The target is L-rhamnose mutarotase from an unclassified Spirochaetota bacterium, possibly just one domain of the protein.

Target sequence: MQRLALCYRAIPEKKAEYIKAHKEIWPEITRGLKEAGCHEMTIFLRGNNLFLYALIDDIEEFNRIRSRDPFYHKWNDWMNKLLEAPFDQEEAGAFAKMEEIWRFDAKELK

Starting nanobody, numbered sequentially along the chain: QVQLQESGGGLVQAGGSLRLSCAASGNSLDLAVVGWYRQAPGKEREFVAAINIFGNTGYADSVKGRFTISRDNAKNTVYLQMNSLKPEDTAVYYCASGNGKYWGQGTQVTVSS

Modelled complex:
């Protein structure tokens, strides 16, 4: 089981559309996430900056399964029209992966 | 660890097109975001485009509408389709991942007028 965290940015004028799209998420998208082994996915927003956290069985397998889903491609085509350049200018690239520097899991305490 | 290898560079006339490839291998979390960068002689390296594992993309203003980044997860390969090339696009193009931790050796793109 793998944890993924990404940061990216919404186009300011399209931020409301991005939020609404997720509040009215296509059932095909959530079904596809579950079938591809995603257990949790959360998107946080501050200003125009977006922070995604996901818990996935196997990211490589997840990508392979989702790449075959036409709803995934249609959704991503739409989302890419709402997103813009990278959150942090000191990082290399638009959709920088955030490093996990600490984790607490009460379930792993004895 | 991650290994990145660019290919597809070359000499092309202004207005032409090239497709660059970045063959990637290694840890899938370190490959969650792959980007293209370029460096012209005497200039600082600059961001061109990036794509994440969900297929979300971002572009520098100077290339929007002309360049398209895409990802083939089955081949672990990221592509940069460069259309309507201009002499100012002349540079060594690098792919990078792991937030700048891993870099390829680069491929030269030369656009003649």
């Amino acid at each position: 089981m793998q944890r993924l965290a990404l940061c990216y940015r919404a186009i300011p004028e399209k931020k409301a559309e991005y939020i609404k799209a997720h509040k009215e998420i296509w059932p095909e998208i959530t079904r596809g996430l579950k079938e591809a082994g995603c257990h949790e996915m959360t998107i946080f927003l501050r200003g125009n900056n977006l922070f995604l956290y996901a818990l996935i069985d196997d990211i490589e397998e997840f990508n392979r399964i989702r790449s075959r889903d036409p709803f995934y491609h249609k959704w991503n085509d739409w989302m890419n029209k709402l997103l813009e350049a990278p959150f942090d200018q000191e990082e290399a690239g638009a959709f920088a992966k955030m490093e996990e520097i600490w984790r607490f899991d009460a379930k792993e305490l004895k | 660890q991650v290994q990145l290898q660019e290919s597809g560079g070359g000499l092309v006339q202004a207005g032409g097109s090239l497709r660059l490839s970045c063959a990637a291998s290694g840890n899938s979390l370190d490959l969650a975001v792959v980007g293209w960068y370029r460096q012209a002689p005497g200039k600082e390296r600059e961001f061109v485009a990036a794509i994440n594992i969900f297929g979300n993309t971002g572009y520098a203003d100077s290339v929007k509408g002309r360049f398209t980044i895409s990802r083939d997860n089955a081949k672990n390969t990221v592509y940069l389709q460069m259309n309507s090339l201009k002499p100012e696009d002349t540079a060594v193009y690098y792919c990078a991942s792991g937030n700048g931790k891993y870099w390829g050796q680069g491929t030269q793109v030369t656009v003649s007028s």

All structures and binding outcomes described here were computed, and none was measured.

## Trial 1: Positions 55 and 59

Combining Gly55→Lys in CDR2 with nearby Tyr59→Phe made predicted binding far weaker. In the starting design, the Gly55 backbone hydrogen-bonded to target Asn80, while Tyr59 only grazed target Ala85. The variant could not be placed reliably on the target, and this trial could not apportion the loss between the mutations.

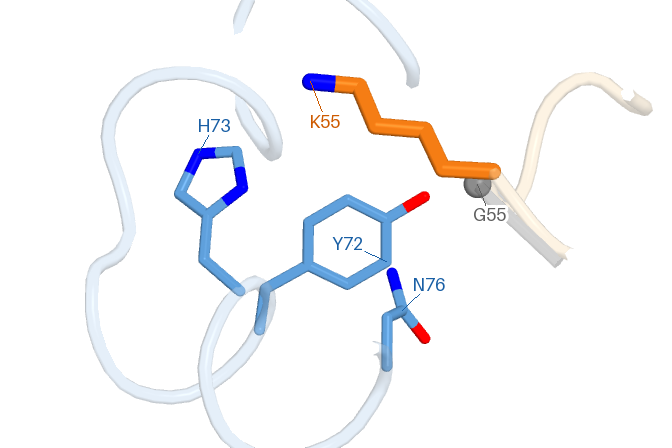
Gly55→Lys near target Tyr72, His73 and Asn76, with the old side chain gray, the new one orange and target residues blue. The close-ups each come from a single predicted structure, whose polar contacts are dashed; some don't hold up in repeat predictions, and the text doesn't count them.

## Trial 2: Position 54

Phe54→Leu in CDR2 was predicted to be neutral. Phe54 lay in a hydrophobic pocket formed by target Leu4, Leu6, Met41, Leu52 and Phe62. The smaller leucine no longer reached Leu4 or Met41, but kept the other contacts and the backbone hydrogen bonds to target Tyr72 and Asn76. New contacts from binder Ile53 and Asn73 to target Asn63 may have compensated. The starting design remained the current lead.

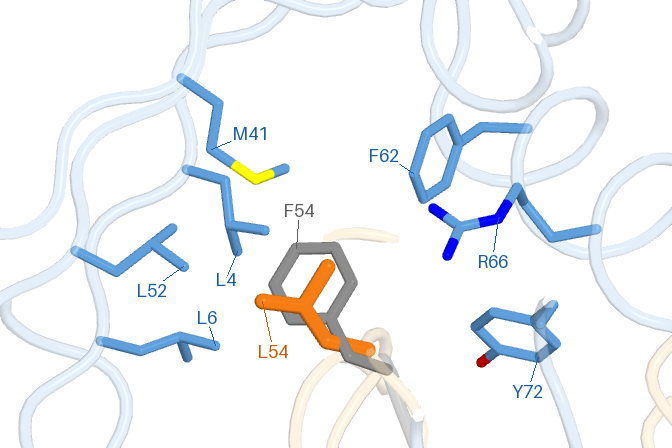
Phe54→Leu among target Leu4, Leu6, Met41, Leu52 and Phe62.

## Trial 3: Position 55

Gly55→Leu left computed binding essentially unchanged. Leucine preserved the backbone hydrogen bond to target Asn80 and added packing against target Tyr72, while binder Phe47 and Ala50 lost touch with target Ala94. The site evidently had room for a nonpolar side chain, but the mutation was not retained.

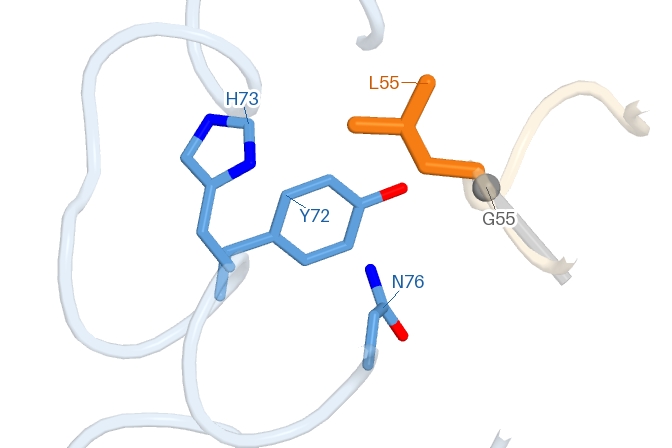
Gly55→Leu beside target Tyr72, His73 and Asn76.

## Trial 4: Positions 28 and 52

Ser28→Thr in CDR1, paired with Asn52→Arg in CDR2, was strongly disfavored by the calculation. Ser28 had only brushed target Gln2 and Ile59, whereas Asn52 had packed against target Leu6 and Phe95. No dependable binding mode emerged. A long, charged arginine may have been hard to accommodate against those hydrophobic residues, although its effect was not isolated.

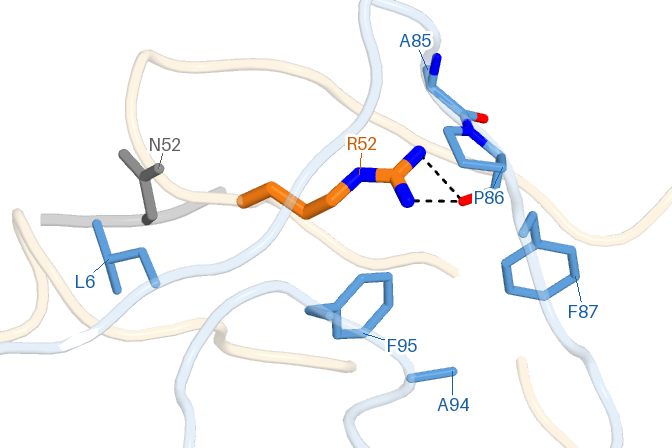
Asn52→Arg near target Leu6, Phe87 and Phe95.

## Trial 5: Position 29

With Leu29→Pro in CDR1, predicted binding was stronger. Leucine had contacted target Leu4, Ile59 and Lys97. Proline kept Ile59 and exchanged the others for Gln2 and Arg3, at the start of the target chain. Binder Asn27 also gained hydrogen bonds to target Gln2 and Asp58, although Asn52 and Phe54 gave up some packing in CDR2.

Proline restricts the backbone, and it may have held CDR1 in a shape suited to those polar contacts. This variant became the current lead.

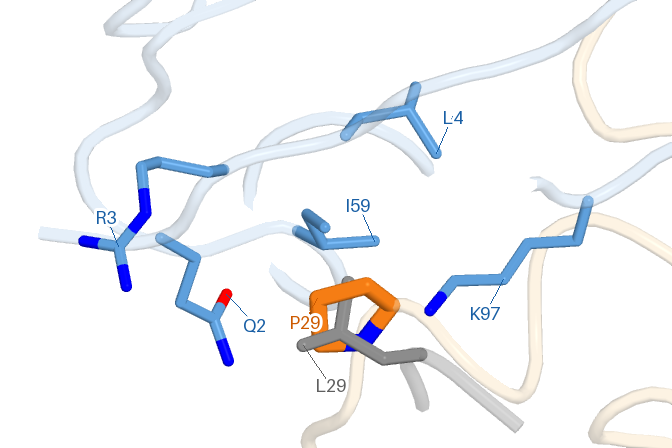
Leu29→Pro with target Gln2, Arg3, Leu4, Ile59 and Lys97.

## Trial 6: Position 99

Computed binding went down with Asn99→Gln in CDR3. Both amides hydrogen-bonded to the backbone of target Lys97, but only asparagine also packed against target Phe95. The extra methylene apparently preserved the polar contact at the expense of a close fit.

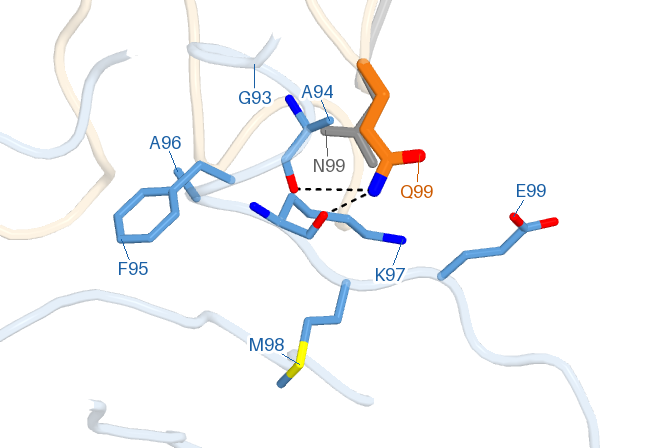
Asn99→Gln alongside target Phe95, Ala96 and Lys97.

## Trial 7: Position 28

On its own, Ser28→Thr was predicted to be deleterious. Threonine packed against target Ile59 and Glu60, where serine had made little contact. However, binder Asn27 lost its hydrogen bonds to target Gln2 and Asp58. The branched side chain probably shifted CDR1, costing its neighbor more than the added packing was worth.

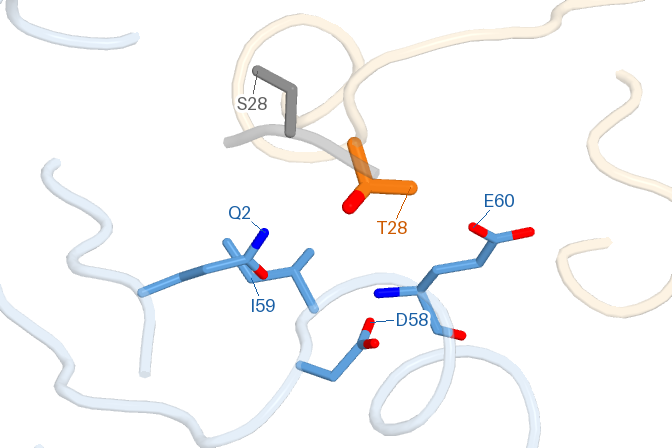
Ser28→Thr near target Gln2, Asp58, Ile59 and Glu60.

## Trial 8: Position 55

Gly55→Lys, now tested alone on the current lead, sharply lowered computed binding. The backbone hydrogen bond to target Asn80 survived, lysine added no packing, and binder Pro29 lost contact with target Arg3. These small changes did not explain so large a drop. Since leucine had been tolerated, the charge was a likelier cause than the mere presence of a side chain.

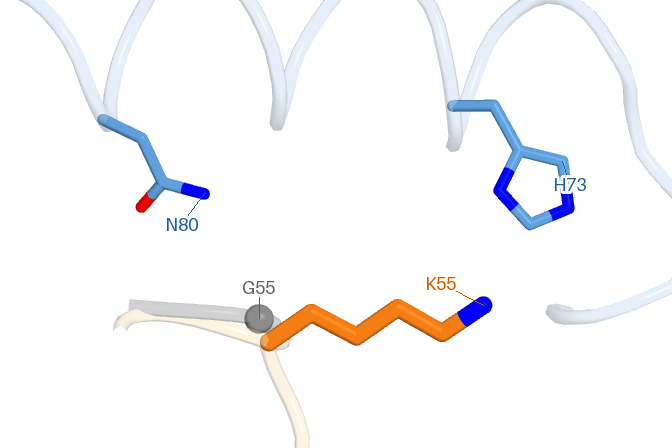
Gly55→Lys beside target His73 and Asn80.

## Trial 9: Positions 28 and 32

Predicted binding was much weaker when Ser28→Thr was joined by Ala32→Arg, also in CDR1. Ala32 had lightly touched target Leu4 and Leu6, and the variant settled into no credible position. The loss exceeded that from Thr28 alone, suggesting that arginine added a penalty, perhaps by forcing bulk and charge toward the leucines.

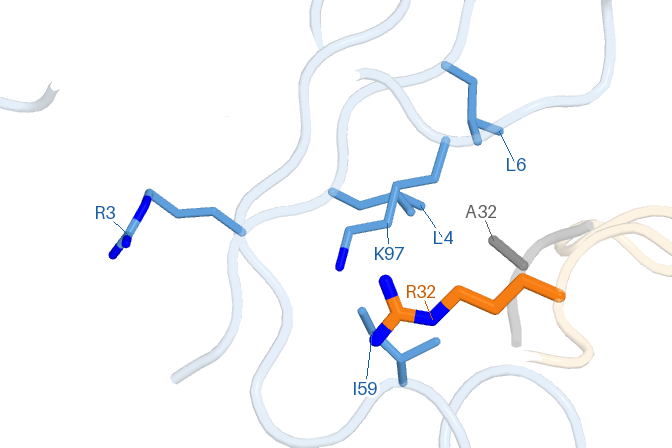
Ala32→Arg near target Leu4, Leu6 and Lys97.

## Trial 10: Position 56

The calculation favored Asn56→Leu in CDR2. Asparagine had packed against target Asn80, Leu83 and Pro86. Leucine kept Asn80 and Leu83, left Pro86, and reached Tyr8, Glu84 and Ala85, while binder Asn99 gained packing against target Lys97.

A nonpolar side chain of similar size probably suited the surface around target Tyr8, Leu83 and Ala85, since it could be buried without stripping water from an amide. Leu56 joined Pro29 in the current lead.

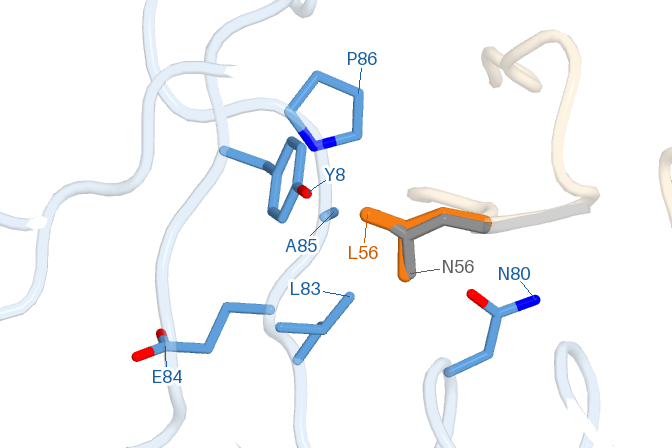
Asn56→Leu among target Tyr8, Asn80, Leu83, Glu84 and Ala85.

## Trial 11: Position 56

Leu56→Tyr was predicted to be strongly deleterious. Tyrosine still touched target Tyr8 and Leu83, but turned from Asn80, Glu84 and Ala85 toward Asn76 and Met79. The backbone hydrogen bond of binder Phe54 moved from target Asn80 to Asn76, and Asn27 lost its backbone bond to target Gln2. The larger ring appeared to displace the nanobody, with effects reaching CDR1.

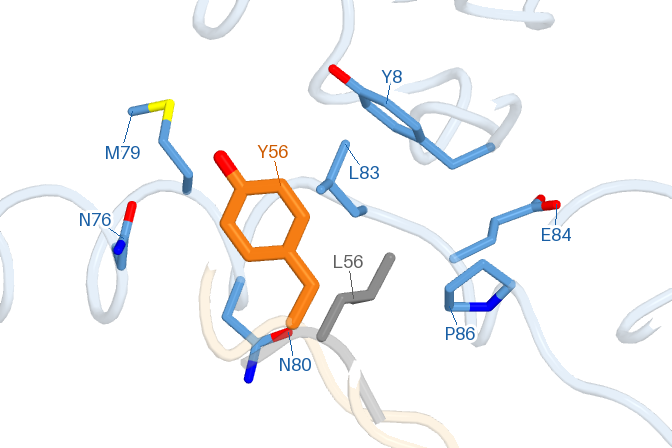
Leu56→Tyr with target Tyr8, Asn76, Met79, Asn80 and Leu83.

## Trial 12: Position 30

Asp30→Trp in CDR1 caused a steep fall in computed binding. Aspartate had formed a salt bridge with target Lys97, which tryptophan could not replace, and the modelled complex became unreliable. The lost charge, the added bulk or both could have been responsible.

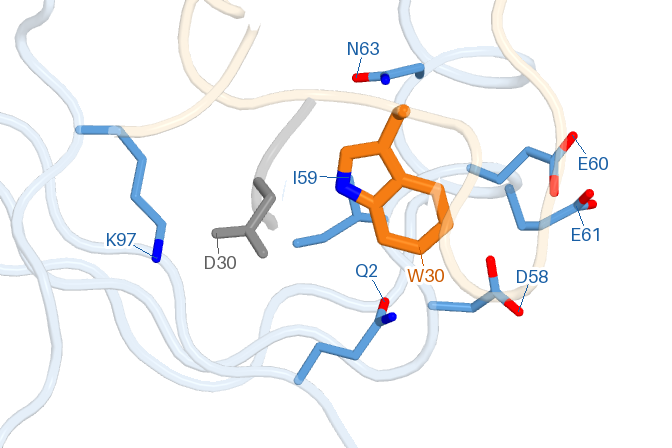
Asp30→Trp, laid onto the earlier design's pose, near target Asp58, Ile59, Glu60 and Lys97.

## Trial 13: Position 56

After Leu56→Gln, predicted binding was far weaker. Glutamine packed against target Asn80, Leu83 and Pro86, just as asparagine had, and gave up Tyr8, Glu84 and Ala85. Together with the tyrosine result, this suggested that the site preferred a side chain both nonpolar and moderate in size.

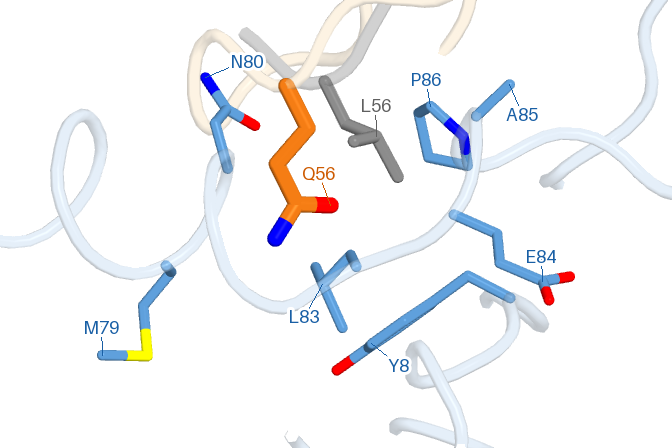
Leu56→Gln with target Tyr8, Asn80, Leu83, Ala85 and Pro86.

## Trial 14: Positions 55 and 100

Gly55→Phe, together with Gly100→Pro in CDR3, was predicted to be beneficial. Phe55 kept the backbone hydrogen bond to target Asn80 and packed against target Tyr72 and His73. Gly100 had barely reached target Ala92, whereas Pro100 lay against target Phe95. Binder Ala50 and Ala96 gained contacts with target Phe87 and Phe95, respectively, although Asn99 lost its hydrogen bond to target Lys97.

Aromatic packing in CDR2 and a stiffer CDR3 were both plausible contributors, but neither mutation was tested alone. Both were carried into the current lead.

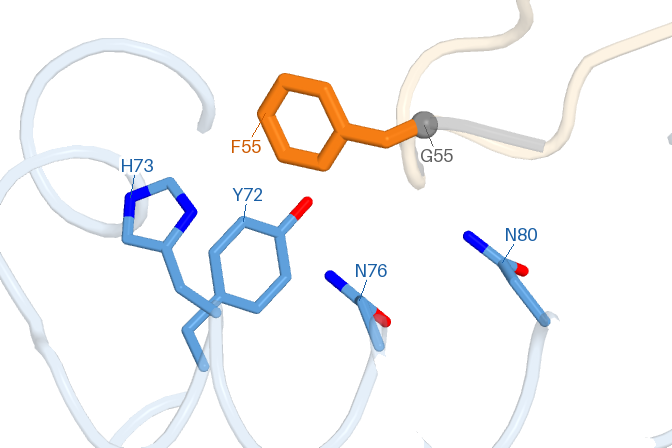
Gly55→Phe beside target Tyr72, His73, Asn76 and Asn80.

## Trial 15: Positions 55 and 58

The CDR2 pair Phe55→Gln and Gly58→Leu was heavily disfavored by the calculation. Gln55 touched target Asn76 but lost the packing against Tyr72 and His73 and the bond to Asn80. Leu58 packed against target Ala85, Ala94 and Phe95, where glycine had made scant contact, yet binder Phe47 and Ala50 lost target Phe87. Either the missing ring or crowding by leucine could have driven the decline.

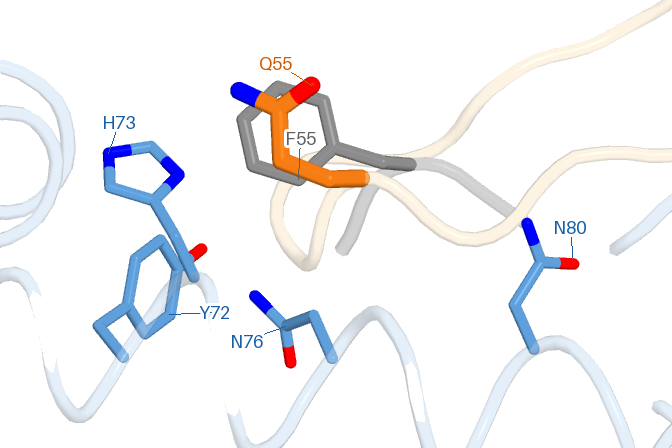
Phe55→Gln near target Tyr72, His73, Asn76 and Asn80.

## Trial 16: Positions 55 and 56

Computed binding went down sharply with Phe55→Gln and Leu56→Tyr. Gln55 left target Tyr72 and His73 and only skimmed Asn80. Tyr56 traded target Tyr8 and Ala85 for Asn76, Met79 and Phe87, and binder Phe54 lost its backbone bond to target Asn80. Tyr56 had already been strongly disfavored alone, so the share due to glutamine remained uncertain.

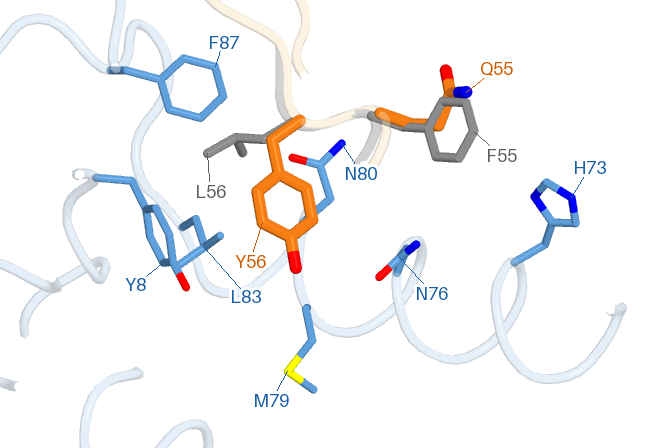
Leu56→Tyr and Phe55→Gln with target Tyr8, His73, Asn76, Met79, Asn80 and Leu83.

## The final design and the target's preferences

The best design came from trial 14 and carried Leu29→Pro, Gly55→Phe, Asn56→Leu and Gly100→Pro. Its predicted binding was far stronger than that of the starting nanobody, and its interface was modelled with confidence.

Final sequence: QVQLQESGGGLVQAGGSLRLSCAASGNSPDLAVVGWYRQAPGKEREFVAAINIFFLTGYADSVKGRFTISRDNAKNTVYLQMNSLKPEDTAVYYCASGNPKYWGQGTQVTVSS

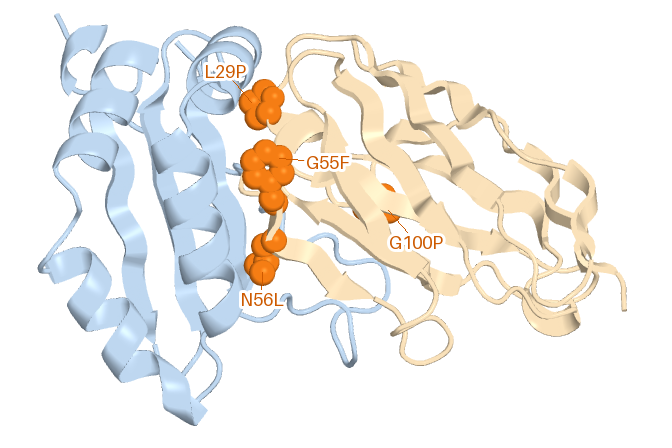
The whole final complex, with the target pale blue, the binder pale orange and side chains that differ from the start as orange spheres.

In CDR2, the predictions favored a run of hydrophobic side chains. Binder position 54 faced target Leu4, Leu6 and Leu52 and accepted phenylalanine or leucine. Position 56 did best with leucine against target Tyr8, Leu83 and Ala85. Phe55 covered target Tyr72 and His73, though it was favored only as a pair with Pro100. The backbones of residues 54 and 55 anchored this loop to target Asn80.

In CDR1, the predictions favored proline at 29 and serine at 28, with Asn27 hydrogen-bonding to target Gln2 and Asp58, and an acidic Asp30 paired with target Lys97. Elsewhere, binder Val33, Tyr37, Phe47, Ala50, Ala96 and Pro100 gathered around target Phe95, and asparagine was preferred to glutamine at 99.

The calculations argued against lysine at 55, tyrosine or glutamine at 56, threonine at 28 and tryptophan at 30. Arginine at 32 or 52 was also suspect, though tested only in combination. Added packing was most promising where it spared the neighboring hydrogen bonds.